# Designing a minibinder against a Sphingomonas toxin

The target is a toxin from Sphingomonas, or possibly one domain of it: MIRVALSESADADLESILDYGIATHGRAKAEHYLQTINMTATRLADFPGLGAARDDLCPGLRSIPAGEHRLYYQIDPEEVMILRVLHKAMDPDRHL

The starting design is an 86-residue minibinder: DEEAEEKARLQAQITEYQKKIPEQRIIISEIRIEINQLEERRRRSEDEEEIEEIEEEIERLEEELAEARAQLAKYKEKQREASAQL

Backbone model:
């Protein structure tokens, strides 16, 4: 089991997602949605290679869907570093 | 056998903090939303008494936000410490 951490940018992405979700849909739905993202991130601890390779964007980058978002991450010897949490409709080239 | 029990205790701690961190993120976001709503009301208000009341409430909430962020950082640190012992 490998450690999973969030970069400062990914942390800010989550904060924005959560702020929007609570304001728009209420606490309960936003909390449930956050659980979906958290569960996906936790699976990367057991299976870091689960996401699709995205070397087209950046060498070593991987992505995996989490609800309506995608987790973009890299695997280091000590940890999985989640770099961004972007909505599936966003162009990753413009936000990496 | 005792090593297996110690590993299980550390894993349980890691799992507990994994639950607390998302819960703390919700607390932080609710405070931020309330502050944002108050700031919007302040910007639209022409009543000086209402503006003063809003500014006082924002100040109290900013203190709560700072405490909530410190608690999140503490949970993250404890999770890292437990993970390092595995």
């Amino acid at each position: 089991m490998i450690r999973v951490a969030l970069s400062e940018s990914a942390d800010a992405d989550l904060e924005s997602i959560l702020d929007y979700g609570i304001a728009t849909h209420g606490r309960a739905k936003a909390e449930h949605y956050l659980q979906t993202i958290n569960m996906t991130a936790t699976r990367l601890a057991d299976f870091p290679g689960l996401g699709a390779a995205r070397d087209d964007l950046c060498p070593g980058l991987r992505s995996i869907p989490a609800g309506e978002h995608r987790l973009y991450y890299q695997i280091d010897p000590e940890e999985v570093m989640i770099l961004r949490v972007l909505h599936k409709a966003m162009d990753p080239d413009r936000h990496l | 056998d005792e090593e297996a029990e110690e590993k299980a205790r550390l894993q349980a701690q890691i799992t507990e903090y994994q639950k607390k961190i998302p819960e703390q993120r919700i607390i932080i976001s609710e405070i931020r939303i309330e502050i944002n709503q108050l700031e919007e009301r302040r910007r639209r208000s022409e009543d000086e008494e209402e503006i003063e009341e809003i500014e006082e409430e924002i100040e109290r909430l900013e203190e709560e936000l700072a405490e909530a962020r410190a608690q999140l950082a503490k949970y993250k640190e404890k999770q890292r410490e437990a993970s390092a012992q595995l």

Every structure and binding outcome here comes from prediction, and none has been measured.

## 1. Q18Y, I26N, S29N and I33K

What do these mutations in the binder's first helix do to the starting design? Predicted binding is greatly reduced, and the model cannot place the binder reliably. Binder I26 had rested against target L18, I22 and L34, and binder I33 against target I22 and A23. Polar replacements probably suit this greasy surface poorly, though no single mutation can be blamed.

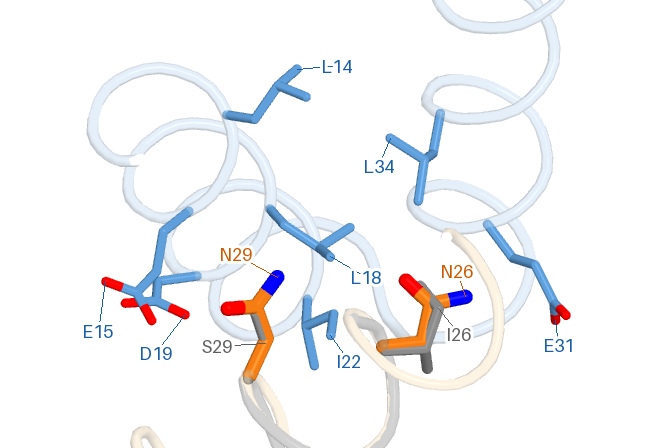
I26N and S29N on the earlier pose near target L18, D19 and L34, with old side chains gray, new ones orange and target residues blue. In every panel, a dashed line is a polar contact in that particular model; the text counts only contacts that most of the models share.

## 2. Q18D, S29H, R32T and R69L

How does the starting design take these four mutations? Predicted binding is sharply reduced, with no dependable pose. Binder R32 had formed salt bridges with target E15 and D19, and binder R69 with E15. Threonine and leucine cannot supply that charge, while histidine may crowd the spot where binder S29 hydrogen-bonded to D19.

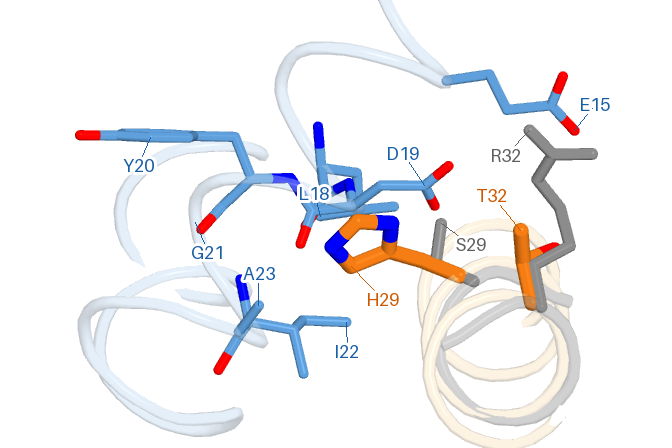
S29H and R32T on the earlier pose, beside target E15, L18 and D19.

## 3. R25Y and I26L

What about two neighbors in the first helix, R25Y and I26L? Predicted binding is greatly reduced. At binder position 25, a salt bridge to target D11 becomes a hydrogen bond, with the ring lying against target L14 and E15. Binder L26 keeps target E31 and L34 but loses L18, I22 and R27. Either change could be costly.

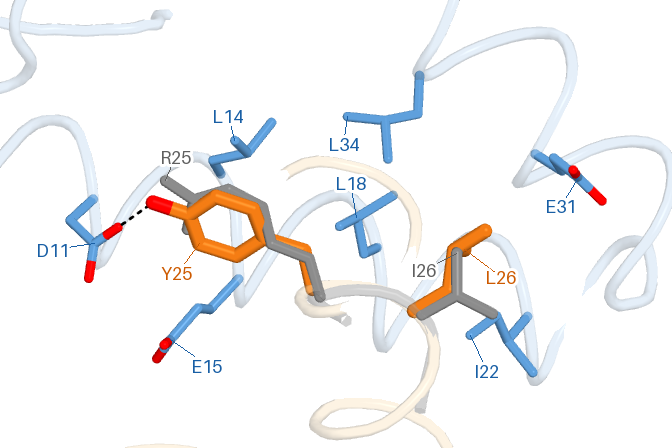
R25Y and I26L among target D11, L14, L18 and L34.

## 4. R80A and S83Y

What follows from R80A and S83Y, late in the second helix? Predicted binding is improved, and this design becomes the current lead. Binder S83 touched only target R3, whereas tyrosine spreads across M1, I2 and R3. Binder A80 just grazes R3. The ring's broader surface is a plausible cause, but the two mutations arrive together.

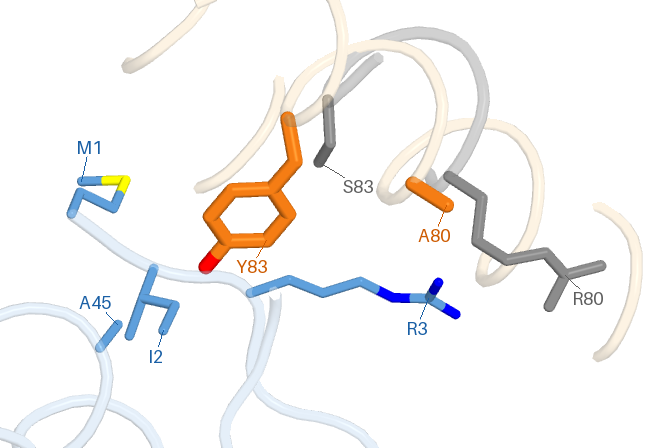
R80A and S83Y near target M1, I2 and R3.

## 5. I33V

Does removing one carbon, with I33V, matter? It does: predicted binding is improved, and V33 joins the current lead. The valine meets target D19, I22 and A23 just as isoleucine did, while binder I26 loses touch with target I22. A smaller hydrophobic group may fit more comfortably, but the contacts do not explain the gain.

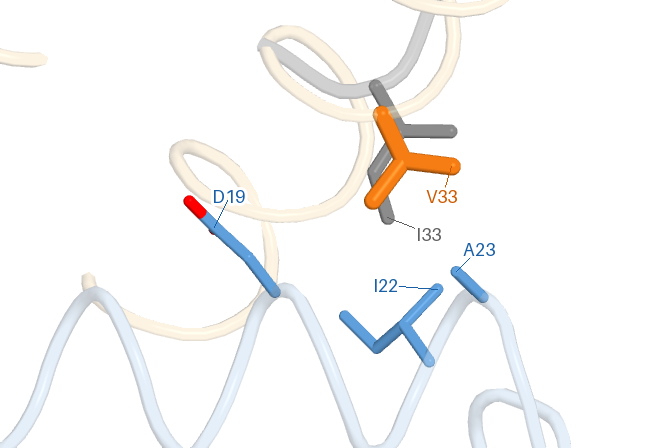
I33V beside target D19, I22 and A23.

## 6. I26L

What does I26L do alone? Predicted binding is essentially unchanged, so the current lead keeps I26. Leucine gives up target L18 and R27, picks up A30, and retains E31 and L34. This tolerance points toward R25Y as the problem in design 3, although the background differs.

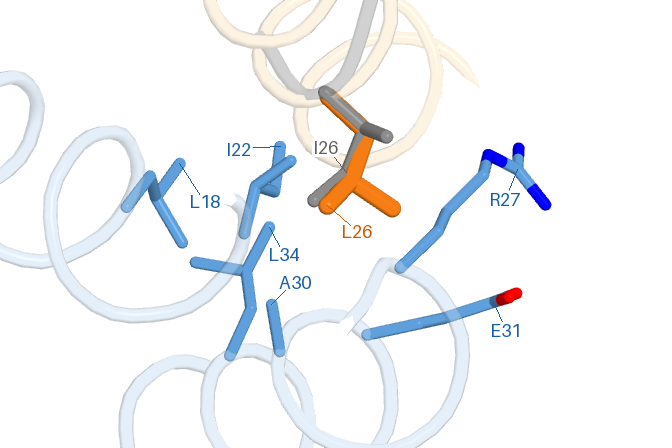
I26L among target L18, R27, A30, E31 and L34.

## 7. P22M, R25H, S29Y and Y83H

How does the current lead fare with these mutations across both helices? Predicted binding is greatly reduced, and no trustworthy pose emerges. Binder R25 had paired with target D11, which a mostly neutral histidine would do poorly. Tyrosine is also far bulkier than binder S29, which sat against target L18 and D19. Both are suspects, without clearing the other mutations.

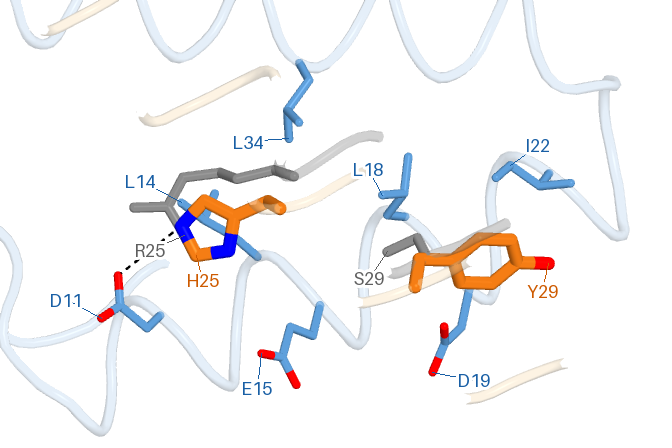
R25H and S29Y near target D11, L18 and D19.

## 8. E30I, R69Q, A80E and Y83H

What happens when E30I accompanies these second-helix mutations? Predicted binding is heavily reduced, and the binder shifts on the target. Binder I30 still touches target R27 but cannot form the glutamate's salt bridge. Binder Q69 loses the bridge to target E15, and neither E80 nor H83 holds a steady contact. Binder I26 and S29 also lose packing against target L18 and D19, respectively, so the damage is widespread.

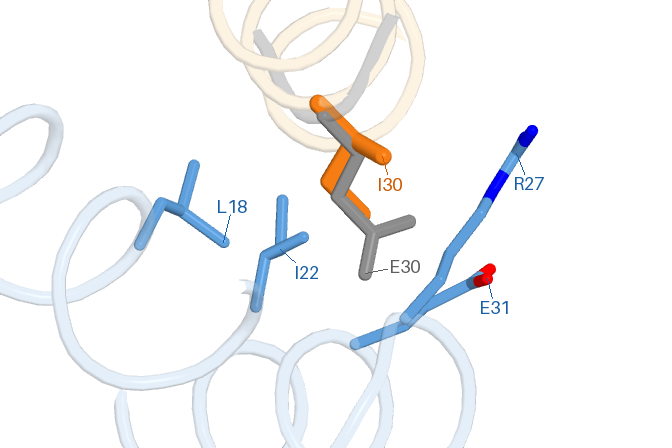
E30I near target I22 and R27, with the old binder laid onto the new pose.

## 9. P22W, I26M, R69K and K76R

Where do these four mutations, which preserve charge, leave the design? Predicted binding is reduced. Binder W22 adds a hydrogen bond to target N38, M26 keeps isoleucine's partners, and R76 still pairs with target D11. However, binder K69 lets go of target E15, and binder R25, S29 and R32 each lose some packing. A new hydrogen bond need not make a better interface.

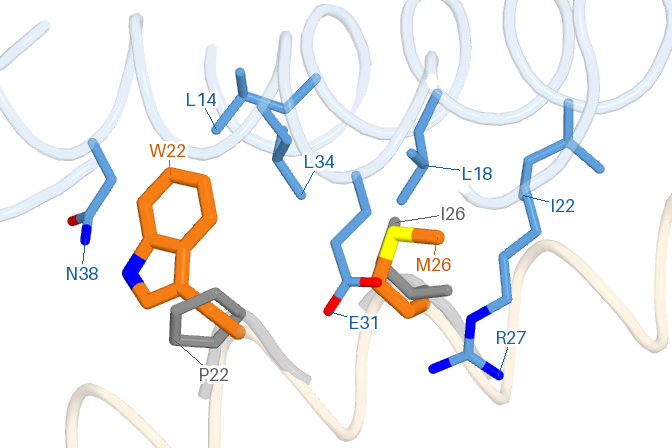
P22W and I26M near target L18, L34 and N38.

## 10. R25Y and Y83S

And R25Y paired with Y83S? Predicted binding is reduced. Binder Y25 lies against target L14 and L18, but again offers D11 a hydrogen bond in place of a salt bridge. Binder S83 loses steady contact with target R3. Both designs carrying R25Y suggest that charge matters at position 25, though neither isolates it.

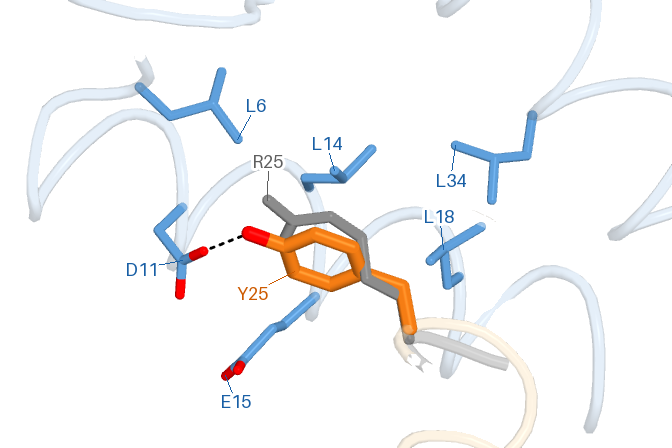
R25Y beside target D11, L14 and L18.

## 11. I26V and S29L

What comes of I26V and S29L, a helical turn apart? Predicted binding is greatly reduced, and the binder's placement becomes uncertain. Valine shortens the side chain that reached target L18 and L34. Leucine adds bulk at binder position 29 and cannot hydrogen-bond to target D19, so it may press a greasy group against that charge.

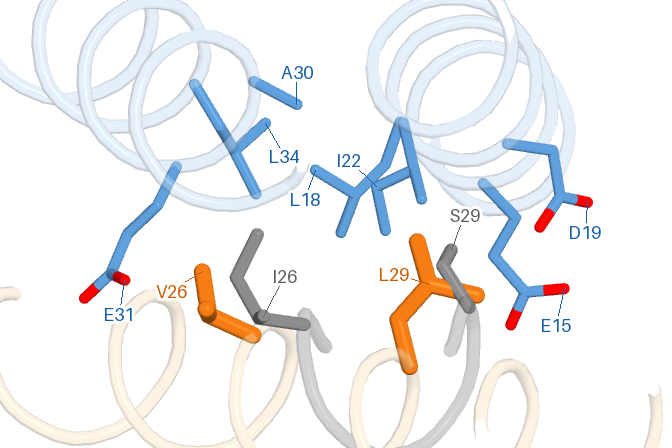
I26V and S29L near target L18, D19 and L34.

## 12. S29N, R32H, K76R and Y83W

How do these four mutations, each within a broad chemical family, turn out? Predicted binding is steeply reduced, leaving no credible pose. Asparagine is polar but larger than binder S29, and histidine lacks the reach and dependable charge of binder R32. Both original residues engaged target D19, making that region a likely source of trouble.

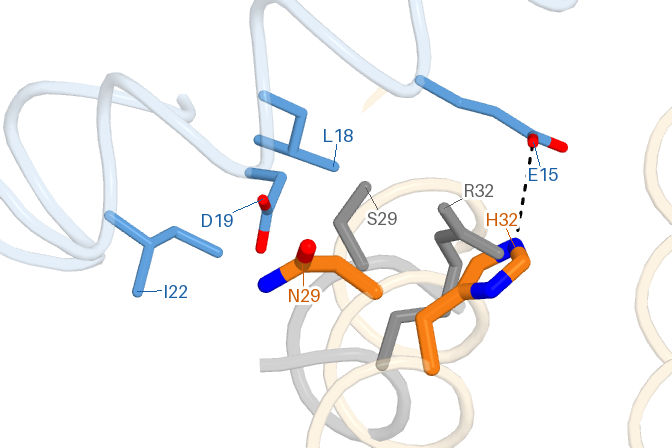
S29N and R32H beside target E15, L18 and D19.

## 13. P22Y and R32L

What is the effect of P22Y with R32L? Predicted binding is greatly reduced, and the complex cannot be modelled with confidence. Tyrosine puts a large ring where binder P22 met target L34 and N38. Leucine removes the binder's positive charge between target E15 and D19. This design cannot separate the two effects.

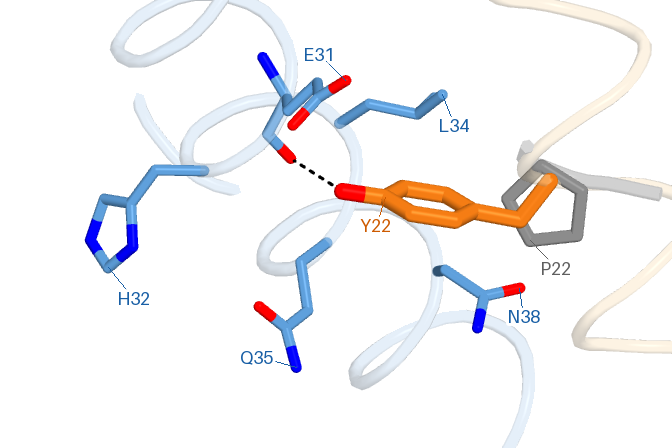
P22Y near target E31, L34 and N38.

## 14. E48G

What does E48G do in the second helix? Predicted binding is about unchanged, and the mutation is not kept. Neither residue makes steady contact with the target. Glycine tends to destabilize helices, but no cost is apparent here.

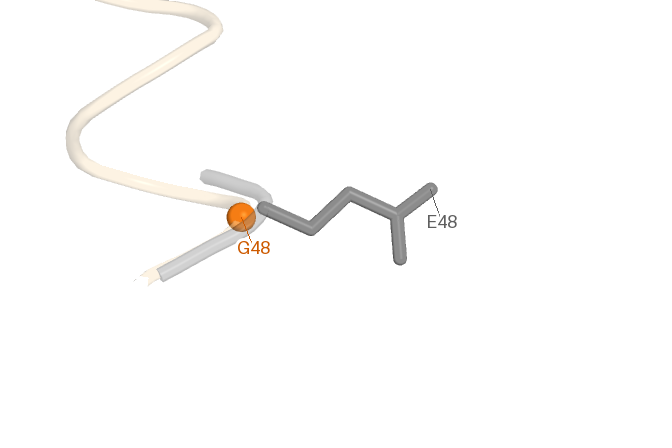
E48G, with no target residue close enough to be drawn.

## 15. D1S, P22L, E46G and R69Y

What if two loop mutations, D1S and E46G, come with P22L and R69Y? Predicted binding is improved, and all four enter the current lead. Binder L22 keeps proline's contacts with target L34 and N38, and leucine generally suits a helix better. Binder Y69 replaces the salt bridge to target E15 with a hydrogen bond and packing, while binder Q18 gains a hydrogen bond to N38. The loop residues make no steady target contact, so positions 22 and 69 are the likelier contributors.

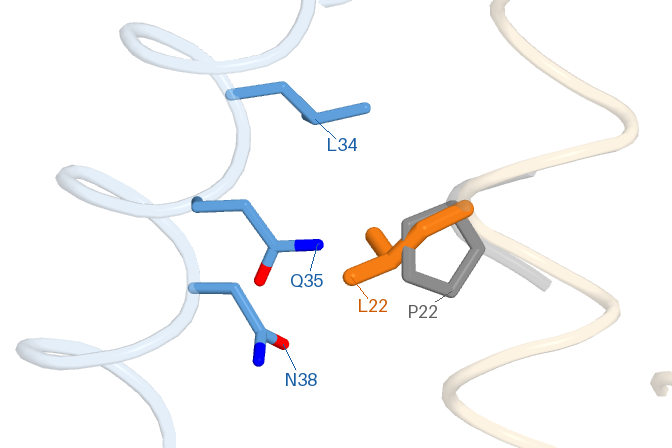
P22L beside target L34, Q35 and N38.

## 16. L22Y and I28R

How does the current lead respond to L22Y and I28R? Predicted binding is greatly reduced. Binder Y22 hydrogen-bonds to the backbone of target E31 but leaves N38. Binder R28 forms a salt bridge with target E15, where isoleucine had only brushed it. Meanwhile, binder Y69 loses its hydrogen bond to E15, and binder R25 and S29 lose packing. The new interactions seem to come at the expense of established ones.

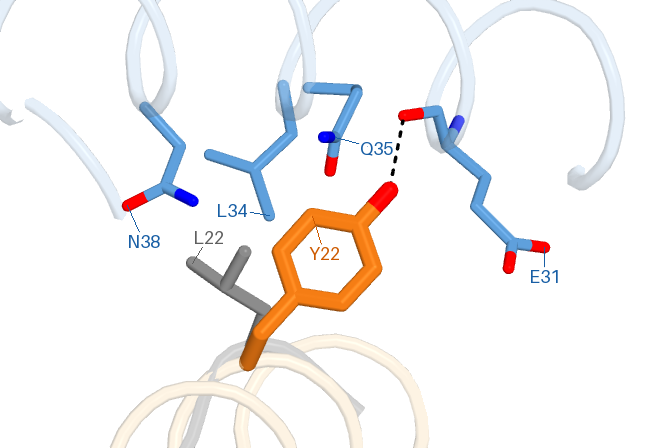
L22Y near target E31, L34 and N38.

## 17. I26L and Y83M

What about I26L together with Y83M? Predicted binding is practically unchanged, and the current lead stays. Binder L26 again trades target L18 for A30, and M83 holds target R3 but not M1. Binder E23 gains a salt bridge to target R27 while approaching the like-charged E31, effects that may offset each other.

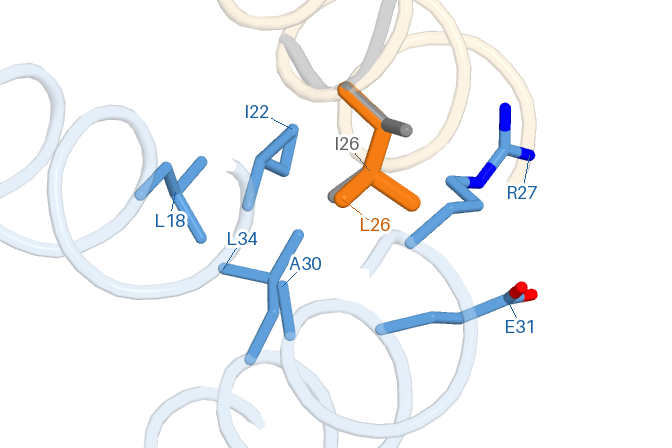
I26L among target L18, R27, A30 and L34.

## 18. R32M

Can methionine stand in for arginine, in R32M? Predicted binding is greatly reduced, and the model finds no convincing pose. Methionine is long and flexible, but it cannot reproduce the salt bridges from binder R32 to target E15 and D19. As a lone mutation, it gives the clearest evidence that arginine matters here, probably through its charge. Designs 2, 12 and 13 agree.

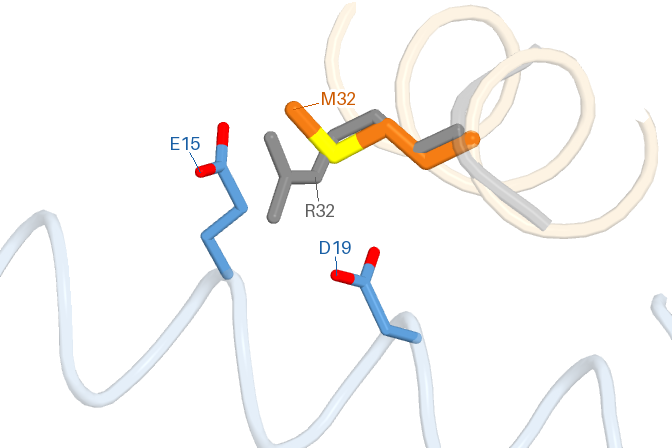
R32M on the earlier pose, beside target E15 and D19.

## 19. E30D and Y83F

What do two small trims, E30D and Y83F, achieve? They leave predicted binding roughly unchanged, and neither is kept. Binder D30 preserves the salt bridge to target R27 despite losing glutamate's packing. Binder F83 contacts target I2 and R3 instead of M1 and R3, suggesting that tyrosine's hydroxyl is dispensable.

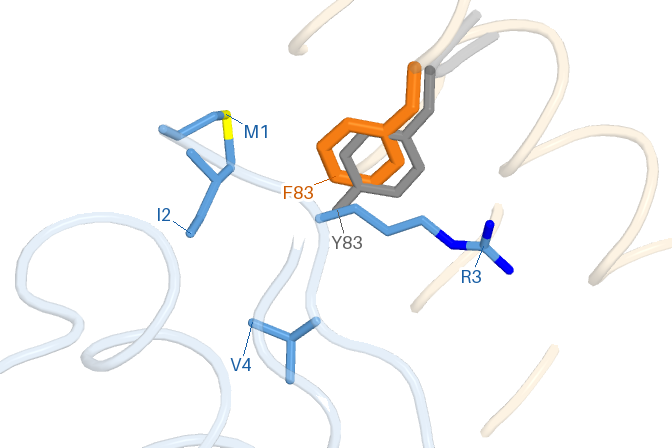
Y83F near target M1, I2 and R3.

## What the target wants from a binder

The best design overall is design 15: SEEAEEKARLQAQITEYQKKILEQRIIISEIRVEINQLEERRRRSGDEEEIEEIEEEIERLEEELAEAYAQLAKYKEKQAEAYAQL

It carries D1S, P22L, I33V, E46G, R69Y, R80A and S83Y. Its predicted binding is greatly improved over the start, and its interface is confidently modelled.

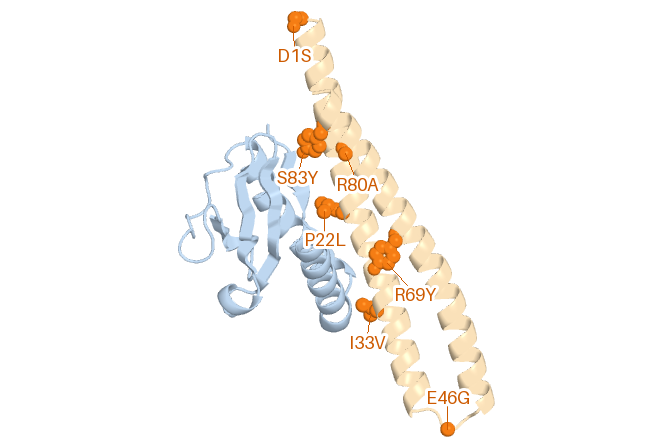
The final complex, with the target pale blue, the binder pale orange and side chains that differ from the start as orange spheres.

The predictions favor charges that complement the target's helical face. The strongest case is binder R32, facing target E15 and D19. Binder R25 and K76 pair with target D11, and an acid at binder position 30 pairs with target R27. Charge appears optional at binder position 69, where tyrosine serves against E15.

Among these charges, the predictions favor moderately sized hydrophobic side chains on the binder: leucine at 22 against target L34, isoleucine or leucine at 26, and valine at 33 against target I22 and A23. Binder position 29 appears to need its small serine, hydrogen-bonded to target D19, although every replacement came with other mutations. At binder position 83, tyrosine, phenylalanine or methionine can cover target R3.

The predictions argue against removing the charge at binder positions 25 or 32, enlarging 29, placing a large aromatic ring at 22, or adding polar contacts that disturb the surrounding packing.